Target, an RNA polymerase sigma-70 factor from Sphingobacterium (possibly just one domain): MVPSDRDLFHSIQTDNQRALKQLMDRYWRPMFLMAESVLKDSHTSEEIVQEVFISIWNKRASISINHSIKVYLFACTRYQIYKQIQQKKVPHLDIEQFSQLVPDPFDPQQKLEYQDLLDRLALLISELPPRCREVYRMKREENLSQKEIAEALNISRKSVENQLTIALKKLKAGLSRYMFFLFFF

Starting minibinder, 70 residues: MSSSSAASSLFSILALVRLFRKLRREKGADGVDSDETDKEFRAFLRERGLDKQAIKVAQVFYDIASLDEN

Co-folded model of the target and the binder:
């Protein structure tokens, strides 16, 4: 029986290098073709695909993938292309043009990923400690300034900042798989 | 047109977060009040067609990215 993508990923997380090679063999060509279609540079496209798998290996213990492994790999590839554009190594594209050239947003996997993110965010906010949750909602749902929150709760502005920091650290931990794309450079 | 669907993709949202942060650094807006920055960021996103939920998501990632600068 051929191992599923999920089986391969779990094996990678337990330091199985053969599982990484199997995942690479499975997805190398599709990822390369996606990158090459945008960059029109075979050498850079190969480097991008290599970098995706190197990064997955290096971060294997901390990555949490709750979606299709295939969708994750293509998202990583897209991000590496974005990085090339940001470093001005792709002079015919800017970031806004690239956002329009990214694969069709009507892909069902992409819609499921966005809805999963919204659901996960709502859950993480509901799980915040009561004080953190109250301050966070006042700041981001009621759009109150830190000064207005401090006055309403009769606490210092520093205490408001500390509660927001605690809330954000917990949200960051719960959103770790999505932070990969924000911090992947 | 369904341009809002494309603007709601996670990759487009993260790209806009990064673009805004780049533009702020280029303008030297380091001394601007954080509440004023929030208003500018939301306006920036609305101009690009993001709906209320997409703006909420973008704000979370912007806040987290700013946390990591410390």
């Amino acid at each position: 029986m051929v191992p599923s993508d999920r089986d391969l990923f779990h094996s990678i997380q337990t330091d199985n290098q053969r599982a990484l090679k199997q995942l690479m063999d499975r997805y190398w060509r599709p990822m390369f073709l996606m990158a090459e279609s945008v960059l029109k540079d075979s050498h850079t496209s190969e480097e991008i695909v290599q970098e995706v798998f190197i990064s997955i290996w290096n971060k294997r213990a901390s990555i949490s993938i709750n979606h299709s492994i295939k969708v994750y790999l293509f998202a990583c590839t897209r991000y590496q292309i974005y990085k090339q554009i940001q470093q001005k190594k792709v002079p015919h594209l800017d970031i806004e043009q690239f956002s329009q050239l990214v694969p069709d947003p009507f892909d069902p996997q992409q819609k499921l990923e966005y809805q999963d993110l919204l659901d996960r965010l709502a859950l993480l906010i509901s799980e915040l400690p009561p004080r953190c949750r109250e301050v966070y909602r006042m700041k981001r749902e009621e759009n109150l300034s830190q000064k207005e929150i401090a006055e309403a709760l009769n606490i210092s502005r520093k205490s408001v900042e500390n509660q927001l920091t605690i809330a954000l650290k917990k949200l960051k931990a719960g959103l770790s798989r999505y932070m990969f794309f924000l911090f992947f450079f | 047109m369904s341009s809002s669907s494309a603007a709601s993709s996670l990759f487009s949202i993260l790209a806009l977060v990064r673009l805004f942060r780049k533009l702020r650094r280029e303008k030297g807006a380091d001394g601007v009040d954080s509440d004023e920055t929030d208003k500018e960021f939301r306006a920036f996103l609305r101009e690009r067609g993001l709906d209320k939920q997409a703006i909420k998501v973008a704000q979370v990632f912007y806040d987290i990215a700013s946390l990591d600068e410390n």

The site is mostly helical. Binder helices 1 and 3 lie against a nonpolar target surface including Tyr114, Leu117, Leu121 and Leu182, while helix 2 faces Lys139 and Arg140. All structures and effects on binding here are computed, not measured. Edits are always in the binder, and residues numbered above 70 are always the target's.

Candidate 1 is Gln53→Met + Val60→Tyr + Ile64→Met + Leu67→Asp, all in helix 3. The originals touch, in order, Leu118, Leu121, Lys172/Met179 and Leu168/Lys169. It ranks far worse than the start, which remains the working design. Tyr60 and Met64 reach additional residues, but the pose shifts, Asp67 only grazes Lys172, and Asp68 loses its salt bridge there. Replacing a packed leucine with a charge is one plausible cost.

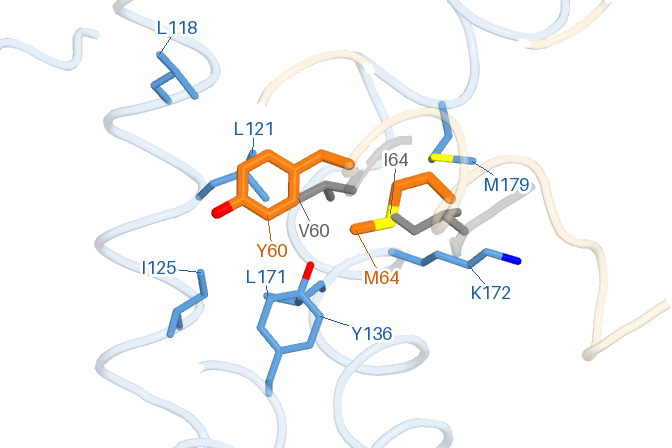
Ile64→Met and Val60→Tyr near target Leu121, Tyr136 and Met179, with old side chains gray, new ones orange and target residues blue. The close-ups each come from a single predicted structure, whose polar contacts are dashed; some don't hold up in repeat predictions, and the text doesn't count them.

Candidate 2 tries Phe11→Tyr + Arg18→Lys + Leu67→Lys. Phe11 barely reaches Gln110, Arg18 rests on Phe185, and Leu67 meets Leu168 and Lys169. The result ranks worse. In a shifted pose, Tyr11 finds Phe181 and Phe185, Lys18 hydrogen-bonds to the Phe185 backbone, and Lys67 bonds to Thr165 but leaves Lys169. A positive charge may suit this lysine-bearing stretch poorly.

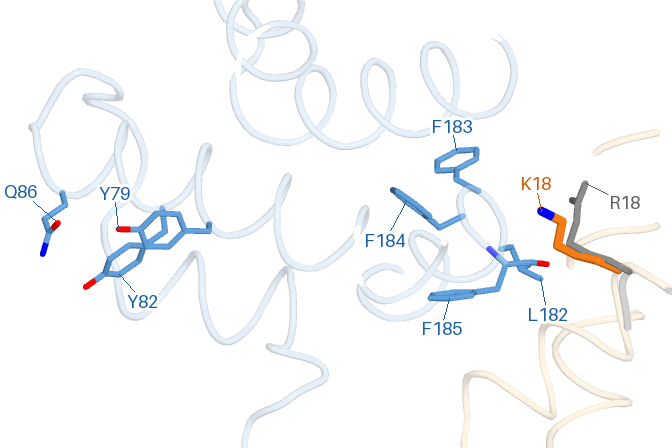
Arg18→Lys beside target Leu182 and Phe185.

Candidate 3 combines Ser8→Gly + Phe41→Leu + Ala54→Asp. Ser8 lies against Tyr114, Ala54 brushes it, and Phe41 has no steady target contact. The ranking is about the same, so the start stays. Gly8 lets go of Tyr114 while Asp54 hydrogen-bonds to it, possibly an even trade.

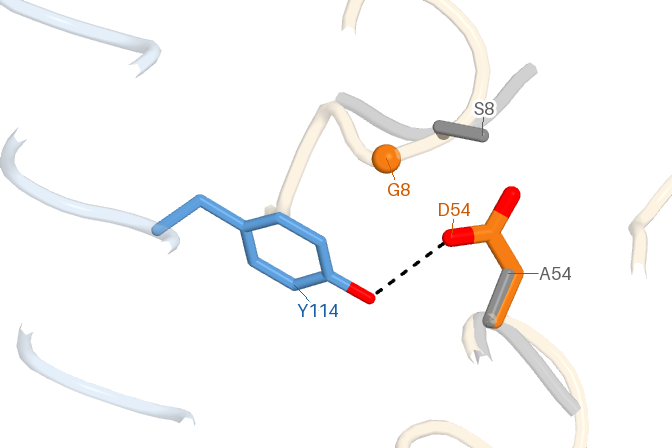
Ser8→Gly and Ala54→Asp around target Tyr114, with the old binder laid onto the new pose.

Candidate 4 is Asp38→Glu + Asp51→Met + Phe61→Lys. Asp38 forms salt bridges with Lys139 and Arg140, Asp51 skims Tyr114, and Phe61 sits against Leu117, Tyr178 and Leu182. This ranks far worse, and the binder cannot be placed reliably. My main suspect is Lys61, which would put a charge among nonpolar side chains.

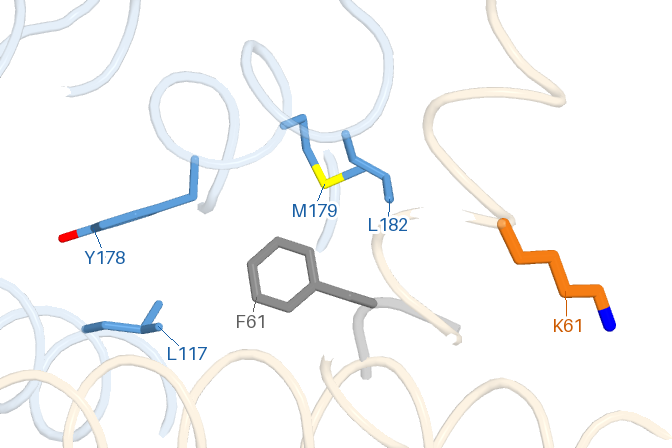
Phe61→Lys among target Leu117, Tyr178 and Leu182, with the variant laid onto the earlier design's pose.

Candidate 5 brings Gln53→Lys + Gln59→Lys + Asp63→Glu. Gln53 touches Leu118, Gln59 leans on Arg140, and Asp63 pairs with Arg140 while touching Leu168. It ranks worse. Glu63 keeps both contacts and Lys59 adds a hydrogen bond to Asn143, but the binder shifts and Asp38 loses both salt bridges, which probably outweighs the gains.

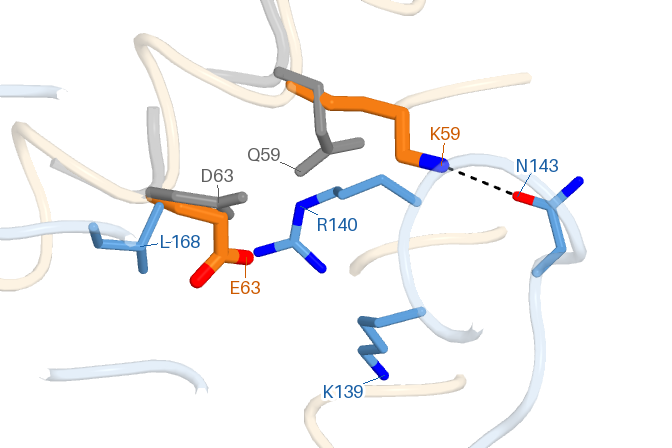
Asp63→Glu and Gln59→Lys near target Arg140, Asn143 and Leu168.

Candidate 6 is Leu14→Ile + Ala15→Arg + Arg18→Lys + Lys56→Phe. Leu14 contacts Phe181, Arg18 contacts Phe185, and Ala15 has no steady partner. Lys56 lies on Leu121 and forms a salt bridge with Glu141. The set ranks better and becomes the working design. Ile14 spans Phe181 and Phe185, Lys18 bonds to the Leu182 backbone, and Phe56 settles against Ile125 and Arg140. The added nonpolar packing seems worth the lost salt bridge, though no single edit can be credited.

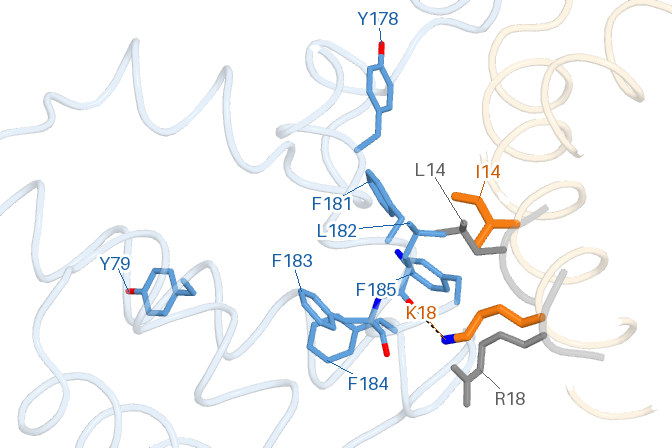
Arg18→Lys and Leu14→Ile against target Phe181, Leu182 and Phe185.

Candidate 7 makes Ile13→Ser + Arg15→Leu + Asp38→Ser. Ile13 covers Tyr114, Arg15 makes no lasting contact, and Asp38 pairs with Lys139 and Arg140. Against the new working design it ranks worse. Ser13 no longer holds Tyr114, and Ser38 offers just a hydrogen bond to Arg140. Either the lost packing or the lost charge could explain the drop.

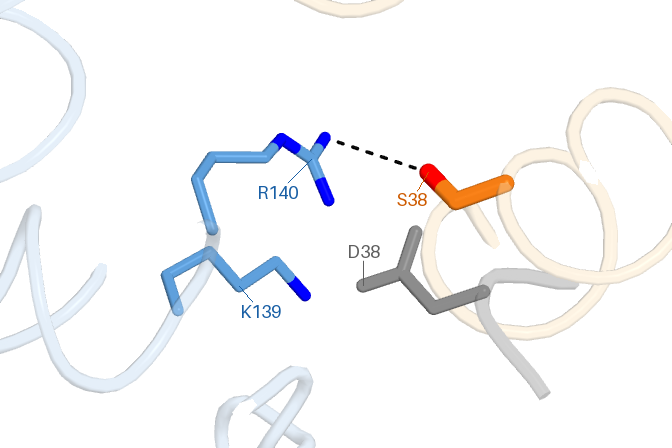
Asp38→Ser facing target Lys139 and Arg140.

Candidate 8 is Gln59→Phe + Tyr62→His + Ala65→Ile. Of the old residues, only Gln59 steadily touches the target, at Arg140. It ranks better, and all three edits carry forward. Phe59 stays on Arg140 and Ile65 reaches Leu182, while His62 has no steady partner and Phe61 loses Tyr178. An aromatic face against arginine and extra cover for an exposed leucine could both help.

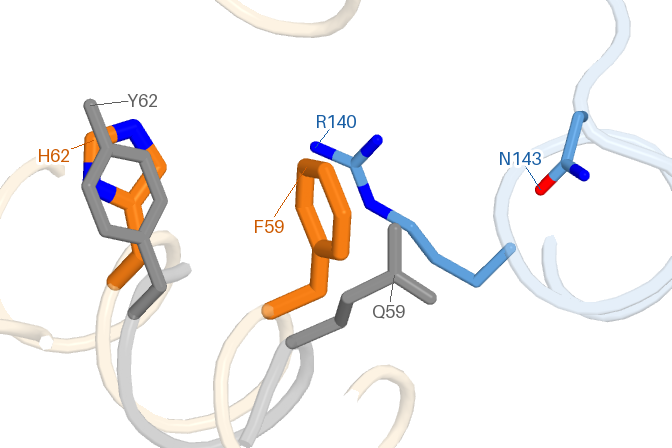
Gln59→Phe and Tyr62→His, shown with target Arg140 and Asn143.

Candidate 9 tries Val60→Ala + Phe61→Tyr + Ile64→Leu + Ile65→His. These positions touch Leu121, Leu117/Leu182, Lys172/Met179 and Leu182, respectively. The ranking is far worse. Tyr61 bonds to the Leu182 backbone but gives up Leu117, Leu64 gives up Met179, and His65 moves to Phe183. Together with the smaller Ala60, this probably loosens the central nonpolar packing.

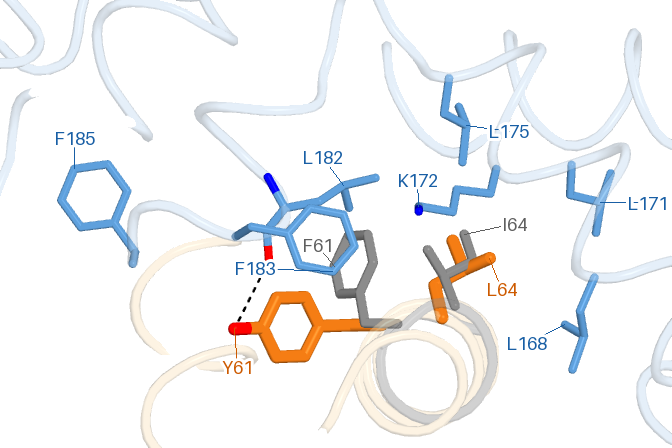
Ile64→Leu and Phe61→Tyr near target Lys172, Leu175 and Leu182.

Candidate 10 is Asp38→Arg + Arg42→Phe + Phe59→Tyr + Leu67→Val. Asp38 holds its salt bridges, Arg42 bonds to Asn143 close to the like-charged Arg140, Phe59 rests on Arg140, and Leu67 spans Leu168 and Lys169. It too ranks far worse. Arg38 finds hydrogen bonds but now sets a positive charge beside Arg140, the likeliest problem. The pose also shifts, and Val67 retains only Leu168.

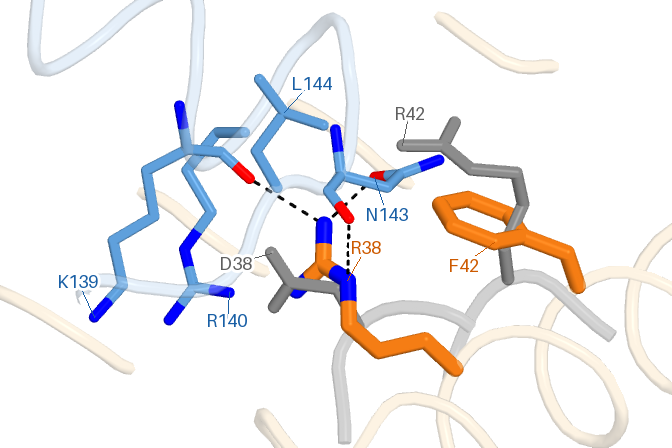
Asp38→Arg and Arg42→Phe by target Lys139, Arg140 and Asn143, with the old binder laid onto the new pose.

Candidate 11 combines Lys18→Phe + Phe61→Tyr + Asp68→Val. Lys18 bonds to the backbone of Leu182, Phe183 and Phe185, Phe61 touches Leu117 and Leu182, and Asp68 pairs with Lys172. The ranking hardly moves, and the edits are not kept. Phe18 and Val68 replace polar interactions with packing, while Tyr61 bonds to the Tyr178 backbone and touches Met179 and Leu182. Tyr61 alone therefore seems unlikely to explain candidate 9.

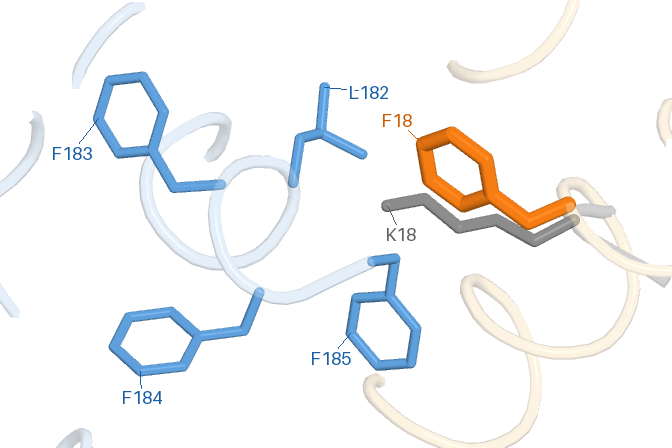
Lys18→Phe alongside target Leu182 and Phe185.

Candidate 12 is Ser9→Val + Ala54→Ile + Ile64→Asp. Ser9 has no steady contact, the backbone of Ala54 bonds to Tyr114, and Ile64 sits between Lys172 and Met179. It ranks far worse, with no dependable binding pose. Burying a carboxylate where isoleucine packed is probably costly even with a lysine nearby, although Ile54 may contribute.

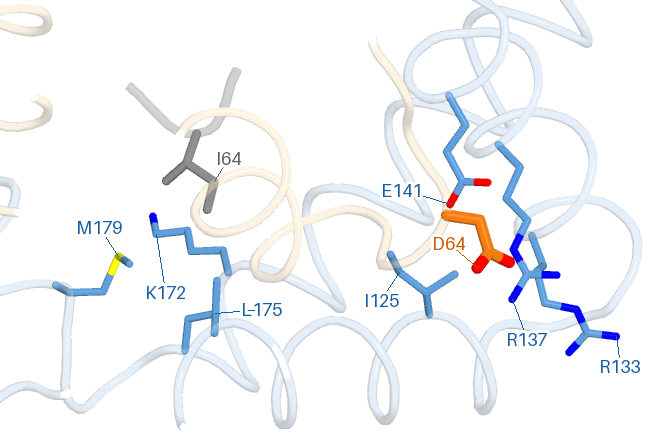
Ile64→Asp near target Lys172, Leu175 and Met179, with the variant laid onto the earlier design's pose.

Candidate 13 brings Ala6→Leu + Ile14→Lys + Ile64→Phe. Ala6 touches Tyr114, Ile14 touches Leu182 and Phe185, and Ile64 again meets Lys172 and Met179. This set also ranks far worse. Lys14 loses Leu182, and in the shifted pose Phe64 reaches Leu168, Leu171 and Leu175 but leaves Met179. The ring may be too bulky, or the charge unwelcome at 14.

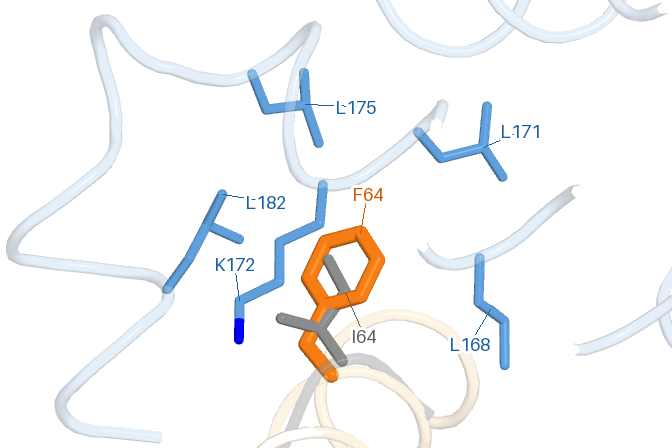
Ile64→Phe among target Leu168, Leu171, Lys172 and Leu175, with the old binder laid onto the new pose.

Candidate 14 is Phe11→Pro + Ala54→Asp + Val60→Leu. Phe11 now touches Leu112, Phe181 and Phe185, Ala54 bonds to Tyr114 through its backbone, and Val60 meets Leu121. It ranks better and takes over as the working design. Pro11 keeps both phenylalanines, Asp54 bonds to Tyr114, and Leu60 extends to Leu175. Elsewhere, binder Asp33 pairs with Arg157 and Ser34 bonds to Gln146. Leucine plausibly fills its space better than valine, though its effect is not isolated.

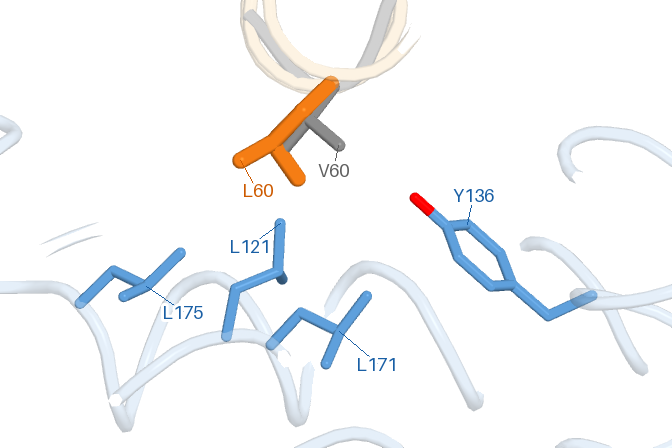
Val60→Leu with target Leu121, Tyr136, Leu171 and Leu175.

Candidate 15 tries Ser4→Glu + Lys22→Arg + Arg24→Gln, none at a position with steady target contact. It ranks about level and is set aside. Glu4 only grazes target Ser68 and Val71, and the other two remain off the interface, which likely explains the indifference. Losing the binder's Ser34 bond to Gln146 has no evident cost.

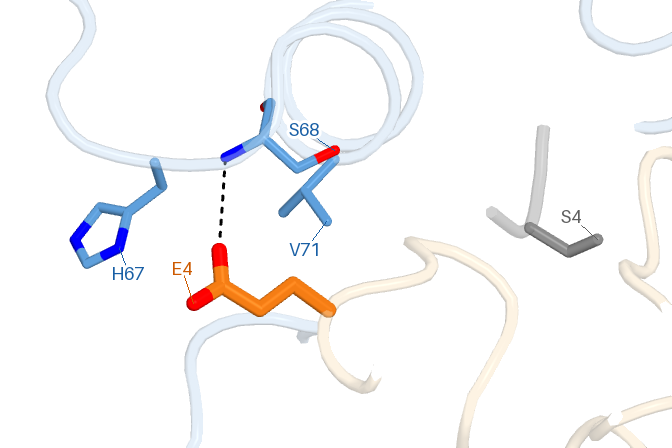
Ser4→Glu near target His67, Ser68 and Val71, with the old binder laid onto the new pose.

Candidate 16 is Lys22→Arg + Ser34→Pro + Asp68→Asn. Lys22 has no steady partner, Ser34 bonds to Gln146, and Asp68 pairs with Lys172. The ranking is essentially unchanged, as is the working design. Pro34 barely meets Gln146, and Asn68 turns the salt bridge into a hydrogen bond, suggesting that neither original interaction matters much.

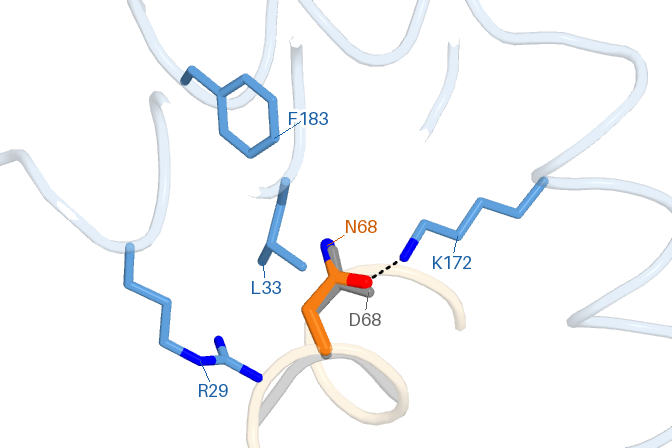
Asp68→Asn, shown with target Lys172 and Phe183.

The overall best is candidate 14, which also carries the edits of candidates 6 and 8. It ranks far better than the start, with a confidently predicted interface.

Its sequence: MSSSSAASSLPSIIRLVKLFRKLRREKGADGVDSDETDKEFRAFLRERGLDKQDIFVAFLFHDIISLDEN

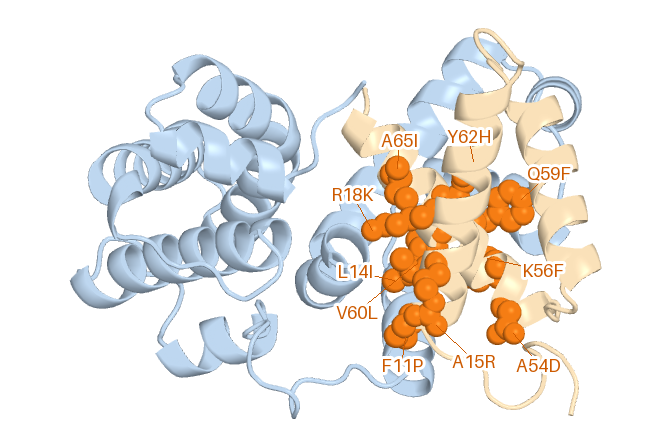
The whole final complex, with the target pale blue, the binder pale orange and side chains that differ from the start as orange spheres.

So what does this target want? Edits always came in groups, so each preference is an inference. The predictions favor a nonpolar face on helix 3: Phe56 by Ile125, Leu60 between Leu121 and Leu175, an aromatic at 61, Ile64 on Met179, Ile65 on Leu182 and Leu67 on Leu168. On helix 1, they favor nonpolar residues at 10, 13 and 14 to cover Tyr114, Phe181 and Phe185. Around the target's Lys139 and Arg140, keep binder aspartates at 35, 38 and 63, with Phe59 against the arginine. Positions 18, 34 and 68 look tolerant.

Avoid charges at 14, 61, 64 and 67, and either shrinking 60 to alanine or enlarging it to tyrosine. Be wary of replacing Asp38, Ile64 or Leu67 at all, since every candidate that did so ranks worse, even with a similar side chain.